Student: The target is a ferredoxin from Oxalobacteraceae: MQATQLRDRFNQVEQCIDNAAQMCEMSSDVPDRLRTCLTELEQESDHAIQAAEQGQAQEQIRQCVSKLEKIGDRAMQACSQSDYIDVQLQNAVRQARKAISSLKQQLH

The starting nanobody, numbered sequentially along its chain, is: QLQLVESGGGLVQAGGSMRLSCAASGTISSYAMGWHRQAPGKQRELVAKIRREITSYDDSVKGRFTISRDNTKNTVYLQMNSLKVEDTAVYYCAAQPGILSPPLYWGQGTQVTVSS

Computed backbone of the complex, before any changes:
Amino acid sequence: MQATQLRDRFNQVEQCIDNAAQMCEMSSDVPDRLRTCLTELEQESDHAIQAAEQGQAQEQIRQCVSKLEKIGDRAMQACSQSDYIDVQLQNAVRQARKAISSLKQQLH
Amino acid sequence: QLQLVESGGGLVQAGGSMRLSCAASGTISSYAMGWHRQAPGKQRELVAKIRREITSYDDSVKGRFTISRDNTKNTVYLQMNSLKVEDTAVYYCAAQPGILSPPLYWGQGTQVTVSS
């Protein structure tokens, strides 16, 4: 994968995570499990971007993205276990998970 | 240790405009940056926040205030238009690790006084 394409994919993931975090902040009824996952996604996406910008090995970058995927899965599970979460927040979480999956596929 | 220094406050007539600046001692591109204000006898409240392309505003300032950033200058701005006496406060710049995290760094504040 070219460095420009990788950077674009990370930017997309980060935008999706930021959108989900904003929807979470605006929502009045968010389960703690989901809020924690979104906070972790913000932190781990910053770590992954730093690793990529520092030119770390592809395997190190894949490990960072695998961690993002696991947190995204927990966020999706938290959404499915609650029936009162705002649909816009659920959609934002879904989009973030989809962006992470797309990034993972590009790191073959 | 990020240091934040606000400037641009002062006295302005109601209906006027003012632009606040917040100069950071280092890179701000990874932080969510915010403006808060504290009116006399009131608690400090969030006014506006920016992270990358995402901005948010308190309802009382929507349409009148605009937050922006220049990452090459490590500076955050608050453009305040159609000022009201109720906007009188000390305005503080803050930096936080992400949208959902609490602020880690604060500036010293700059006074904005809106006269009728």

Tutor: All structures and binding effects here are computed predictions, with none measured in a laboratory.

Student: The first round is P97E/G98R, in the binder's CDR3 loop. Pro97 only grazes target Asp46, and Gly98 target Glu42. How would you characterise the effect on binding?

Tutor: Neutral: predicted binding is about the same, so the starting design remains our template. Arg98 rests against target Glu42 and Gln43, while Glu97 finds no lasting partner. Their opposite charges may offset each other near this acidic surface.

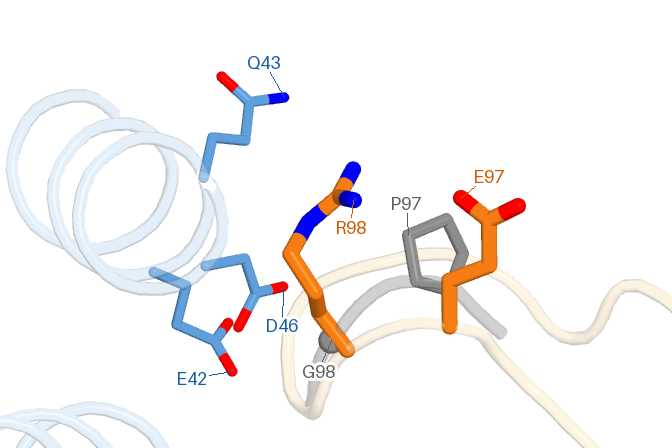
P97E/G98R near target Glu42, Gln43 and Asp46, with old side chains gray, new ones orange and target residues blue. Dashes in these pictures mark polar contacts in a single prediction; the text follows the consensus of the predictions, so the two can differ.

Student: Next is I99L/L100I. Ile99 touches target Asp18, Ala21 and Glu25; Leu100 touches target Ala21, Cys24, Glu25, Leu38 and Thr39. Both make backbone hydrogen bonds to target Glu42. Is the variant affinity-enhancing, affinity-reducing or neutral?

Tutor: Affinity-reducing, as modelled. Leu99 loses target Asp18 and Glu25, while Ile100 reaches target Arg35 but loses Ala21 and the Glu42 bond. These side chains are isomers, so shape probably matters beyond hydrophobicity.

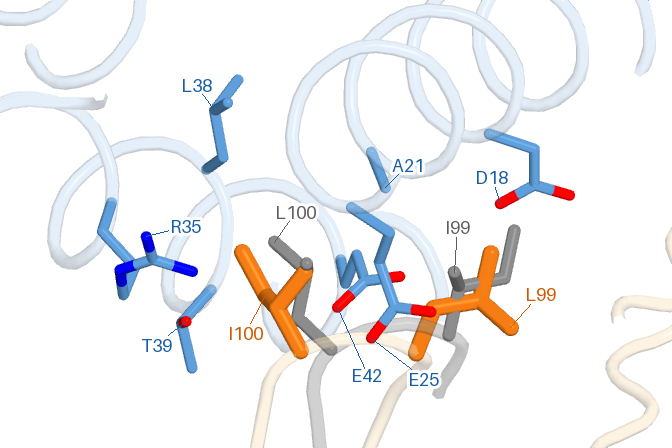
I99L/L100I with target Ala21, Glu25, Leu38 and Glu42.

Student: R51N/S56Y/I99N changes Ile99 and two CDR2 residues. Arg51 forms salt bridges with target Glu14, Asp18 and Asp46, and Ser56 brushes target Gln22. Does this bind less or more avidly than the template?

Tutor: Far less avidly, by prediction. No reliable binding arrangement emerges. Removing both a complementary charge and a hydrophobic contact could explain that.

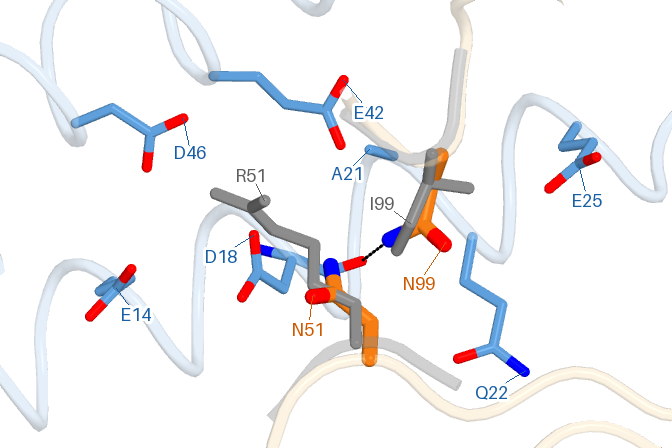
R51N and I99N with target Glu14, Asp18, Ala21 and Asp46.

Student: R51S/I99Q/L100K replaces that salt-bridging arginine and both residues lying against target Ala21. A gain or a loss?

Tutor: A large predicted loss, again without a dependable pose. Polar side chains probably suit the patch around target Ala21 and Leu38 poorly, though losing binder Arg51 may also contribute.

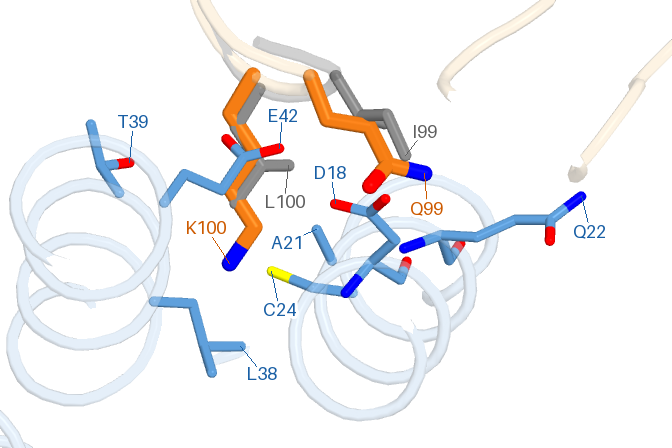
I99Q and L100K, laid onto the template's pose, near target Ala21, Cys24 and Leu38.

Student: How does I99F/L100P, at those same two packing positions, affect binding?

Tutor: Very unfavourably: computed binding suffers greatly, and the binder cannot be placed with confidence. Phenylalanine may be too bulky, while proline restricts the loop and lacks a backbone amide hydrogen to donate.

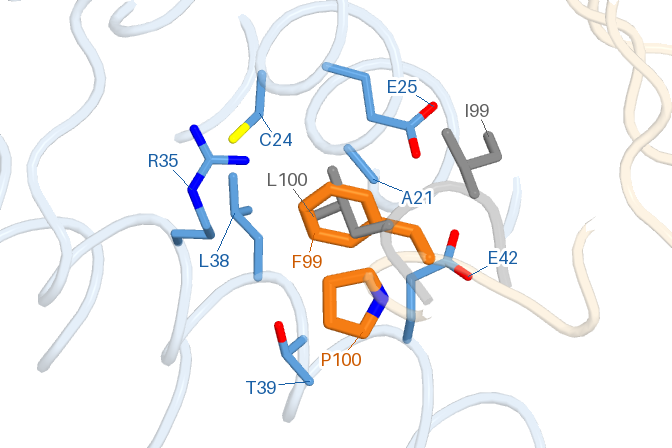
I99F/L100P with target Ala21, Cys24, Leu38 and Glu42.

Student: How would you classify P97V alone, replacing the proline that skims target Asp46?

Tutor: Affinity-enhancing in the prediction, so it becomes the template. Val97 packs against target Gln43 and Asp46. Binder Ile99 gains target Gln22, and binder Leu100 now leans on target Glu42, although binder Arg51 loses its bridge to target Asp46. Releasing proline's constraint may let the loop settle better.

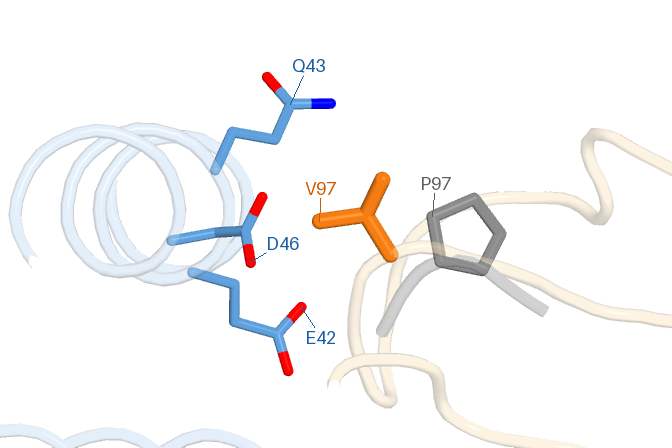
P97V beside target Glu42, Gln43 and Asp46.

Student: R51H/R52H replaces two arginines, each bridging to target Glu14 and Asp18. Less or more avid binding?

Tutor: Less avid, as computed. His51 hydrogen-bonds to target Asp18 and His52 to target Glu14, but the salt bridges disappear. Histidine is shorter and mostly uncharged, so it probably complements these acids less well.

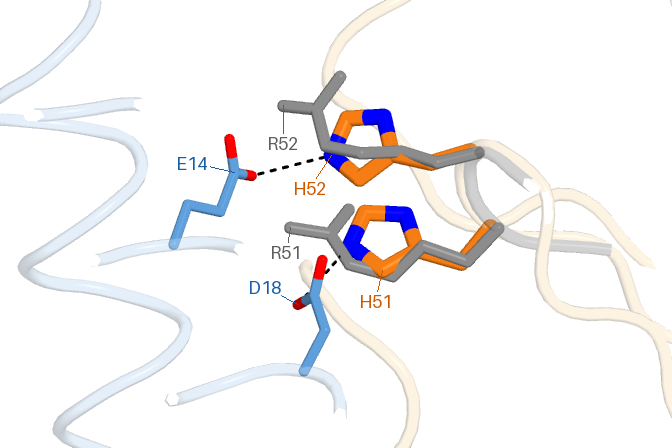
R51H/R52H facing target Glu14 and Asp18.

Student: Consider V97Q/L100Y/S101T. Val97 contacts target Gln43 and Asp46, Leu100 covers the target's Ala21 and Leu38 patch, and Ser101 hydrogen-bonds to target Gln43. Gain or loss?

Tutor: A large loss is expected, with no trustworthy pose to inspect. Tyrosine might overfill the leucine's site, but the three effects cannot be separated.

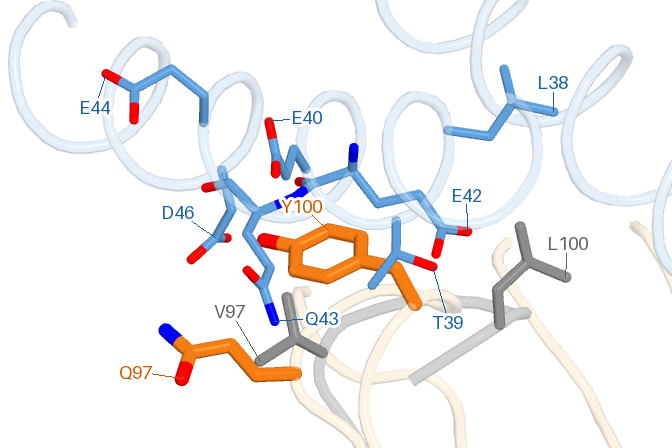
V97Q and L100Y, laid onto the template's pose, near target Leu38, Glu42 and Gln43.

Student: In E53D/G98R/I99V, Glu53 has no stable contact, Gly98 grazes target Glu42, and Ile99 touches target Asp18, Ala21, Gln22 and Glu25. What is the effect?

Tutor: Favourable: predicted binding improves, and all three mutations enter the template. Asp53 remains unengaged, Arg98 lies against target Glu42 and Gln43, and Val99 gives up only target Asp18. The binder shifts, bringing its framework Leu46 onto target Glu25 and Met26, while its Arg51 loses target Glu14. The smaller valine may permit this reseating, but no mutation is isolated.

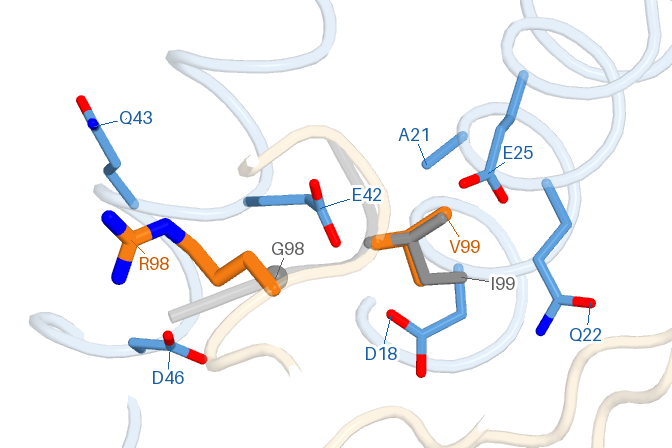
G98R and I99V with target Ala21, Gln22, Glu42 and Gln43.

Student: I54G removes a side chain lying across target Asp18, Asn19 and Gln22. Does it enhance affinity, reduce it or neither?

Tutor: It sharply reduces predicted affinity. Gly54 keeps the backbone hydrogen bond to target Gln22, but the packing vanishes. Binder Arg51 trades target Glu42 for Glu14, binder Arg52 loses target Asp18, and binder Ser56 loses its backbone bond to target Gln22. Isoleucine probably both covers the helix and steadies CDR2.

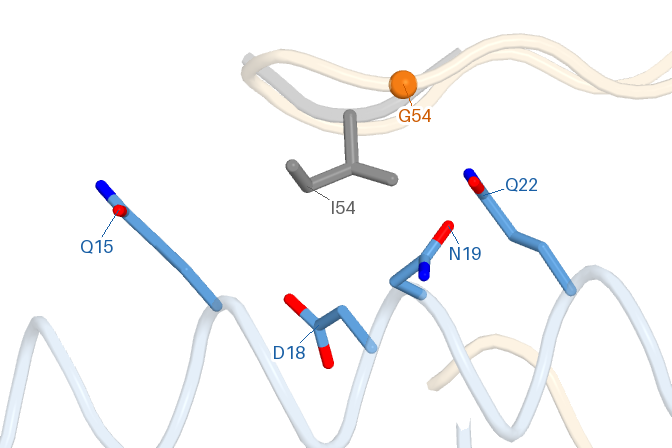
I54G beside target Asp18, Asn19 and Gln22.

Student: With R52V/S56G/R98K, the original Arg52 bridges to target Glu14 and Asp18, Ser56 bonds to target Gln22 and touches Met26, and Arg98 meets target Glu42 and Gln43. Does the variant bind less or more avidly?

Tutor: Much less avidly in the model, which finds no convincing pose. Lysine preserves the charge, so I suspect the CDR2 mutations, though that is untested.

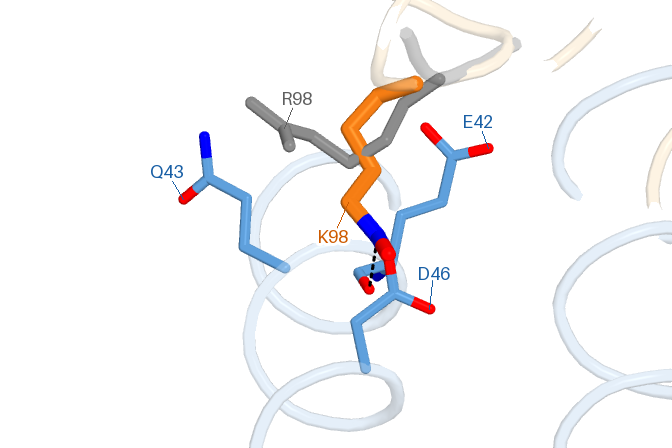
R98K near target Glu42, Gln43 and Asp46.

Student: Would Q96S/R98F be a gain or a loss? Gln96 hardly reaches target Glu25, and Arg98 sits against target Glu42 and Gln43.

Tutor: A predicted gain, and both are carried forward. Ser96 has no persistent contact, while Phe98 spans target Glu42, Gln43 and Asp46. Binder Arg51 loses a bridge it had regained to target Asp46. Acidic side chains also have nonpolar carbons, which a ring may cover well, although Ser96 could contribute indirectly.

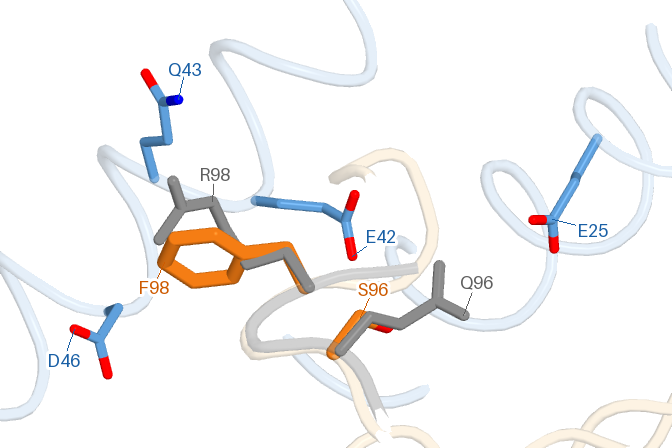
Q96S/R98F with target Glu25, Glu42, Gln43 and Asp46.

Student: Characterise F98R/V99I. It replaces that ring and the valine touching target Ala21 and Gln22.

Tutor: Strongly unfavourable for modelled binding. Arg98 lacks the contact with target Asp46, though binder Arg51 bridges there again and Ile99 adds target Asp18. The contacts alone do not explain so large a drop.

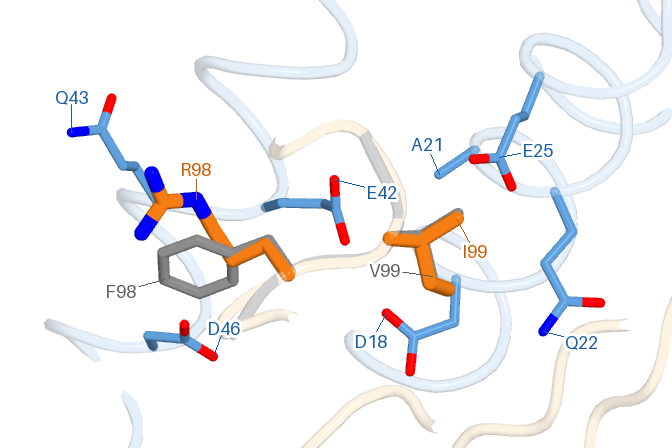
F98R/V99I with target Asp18, Ala21, Glu42 and Asp46.

Student: D53E/V97P/F98G restores three starting residues. Asp53 and, by now, Val97 lack steady contacts, while Phe98 covers target Glu42, Gln43 and Asp46. Which class is this?

Tutor: Strongly affinity-reducing, by prediction. Glu53 stays unengaged, Pro97 just brushes target Asp46, and Gly98 scarcely meets target Glu42. Losing the ring's packing seems the likeliest cause, though proline may also reshape the loop.

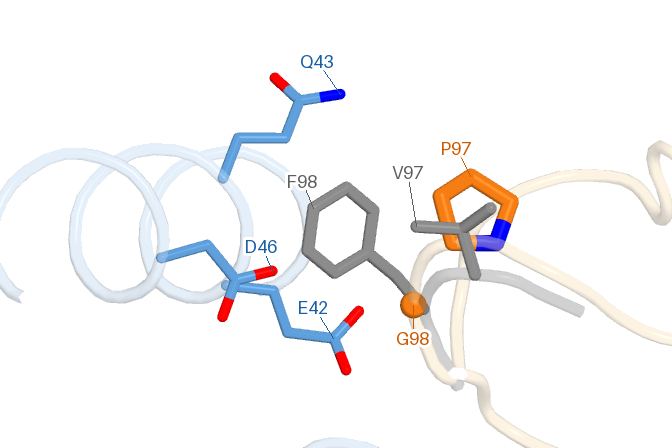
V97P and F98G near target Glu42, Gln43 and Asp46.

Student: F98G/V99I keeps Val97 but changes the same ring and the valine beside target Ala21 and Gln22. Less or more avid?

Tutor: Far less avid, as computed. Gly98 makes only glancing contact with target Glu42, and Ile99 trades target Gln22 for Asp18 and Glu25. Binder Leu46 leaves target Glu25 and Met26, suggesting that the Phe98 and Val99 pair helps seat the framework too.

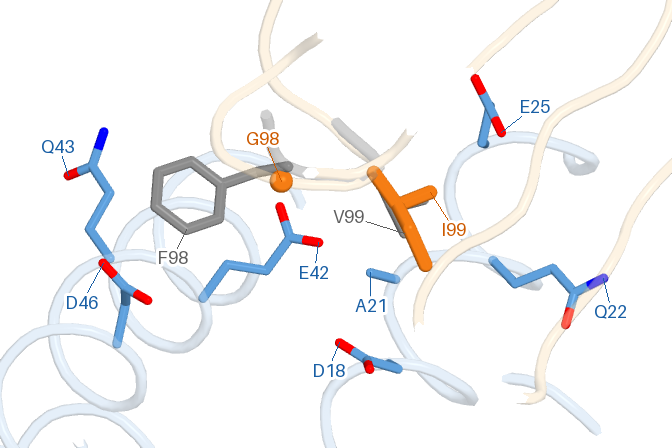
F98G/V99I with target Asp18, Gln22, Glu25 and Glu42.

Student: In K49N/D58Y, Lys49 forms a salt bridge with target Glu25, and Asp58 lightly touches target Met26. Gain or loss?

Tutor: A predicted loss. Asn49 contacts target Gln22 instead, Tyr58 still only skims target Met26, and binder Ser56 loses its backbone bond to target Gln22. The missing salt bridge is a plausible cause.

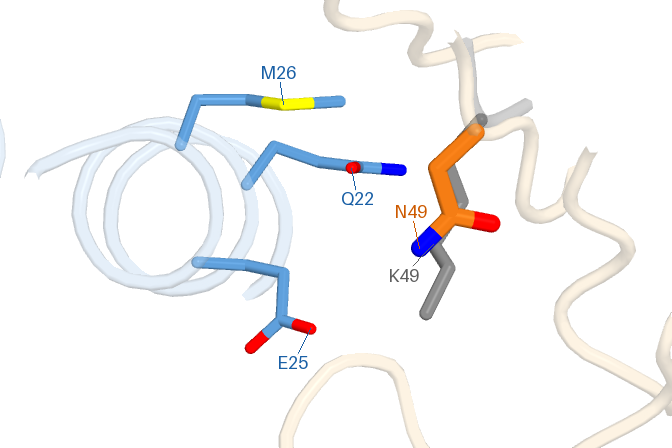
K49N near target Gln22, Glu25 and Met26.

Student: Which design is best overall?

Tutor: The template carrying E53D/Q96S/P97V/G98F/I99V, which has a confidently modelled interface and is predicted to bind far better than the start: QLQLVESGGGLVQAGGSMRLSCAASGTISSYAMGWHRQAPGKQRELVAKIRRDITSYDDSVKGRFTISRDNTKNTVYLQMNSLKVEDTAVYYCAASVFVLSPPLYWGQGTQVTVSS

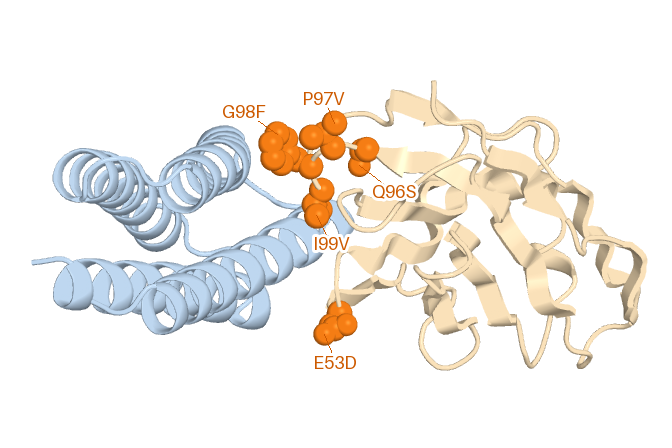
The final complex, with the target pale blue, the binder pale orange and side chains differing from the start as orange spheres.

Student: What does this target want from a binder?

Tutor: The predictions favour positive charges and closely fitted nonpolar groups against its acidic helices. In CDR2, binder Lys49, Arg51 and Arg52 pair with target Glu25, Asp18 and Glu14, respectively. Binder Ile54 supplies hydrophobic packing, and Ser56 hydrogen-bonds to target Gln22. Framework Leu46 rests on target Glu25 and Met26.

In CDR3, they favour aromatic Phe98 across target Glu42, Gln43 and Asp46, compact Val99 against target Ala21 and Gln22, and Leu100 among target Ala21, Cys24, Glu25 and Leu38, with both backbone bonds to target Glu42 preserved. Valine is preferred to proline at binder position 97, perhaps for loop shape.

They disfavour removing CDR2's positive charges, glycine at 54 or 98, and polar residues, aromatic rings or proline in the 99 and 100 pair. Only positions 54 and 97 are changed alone, so the other preferences are inferred from combined mutations.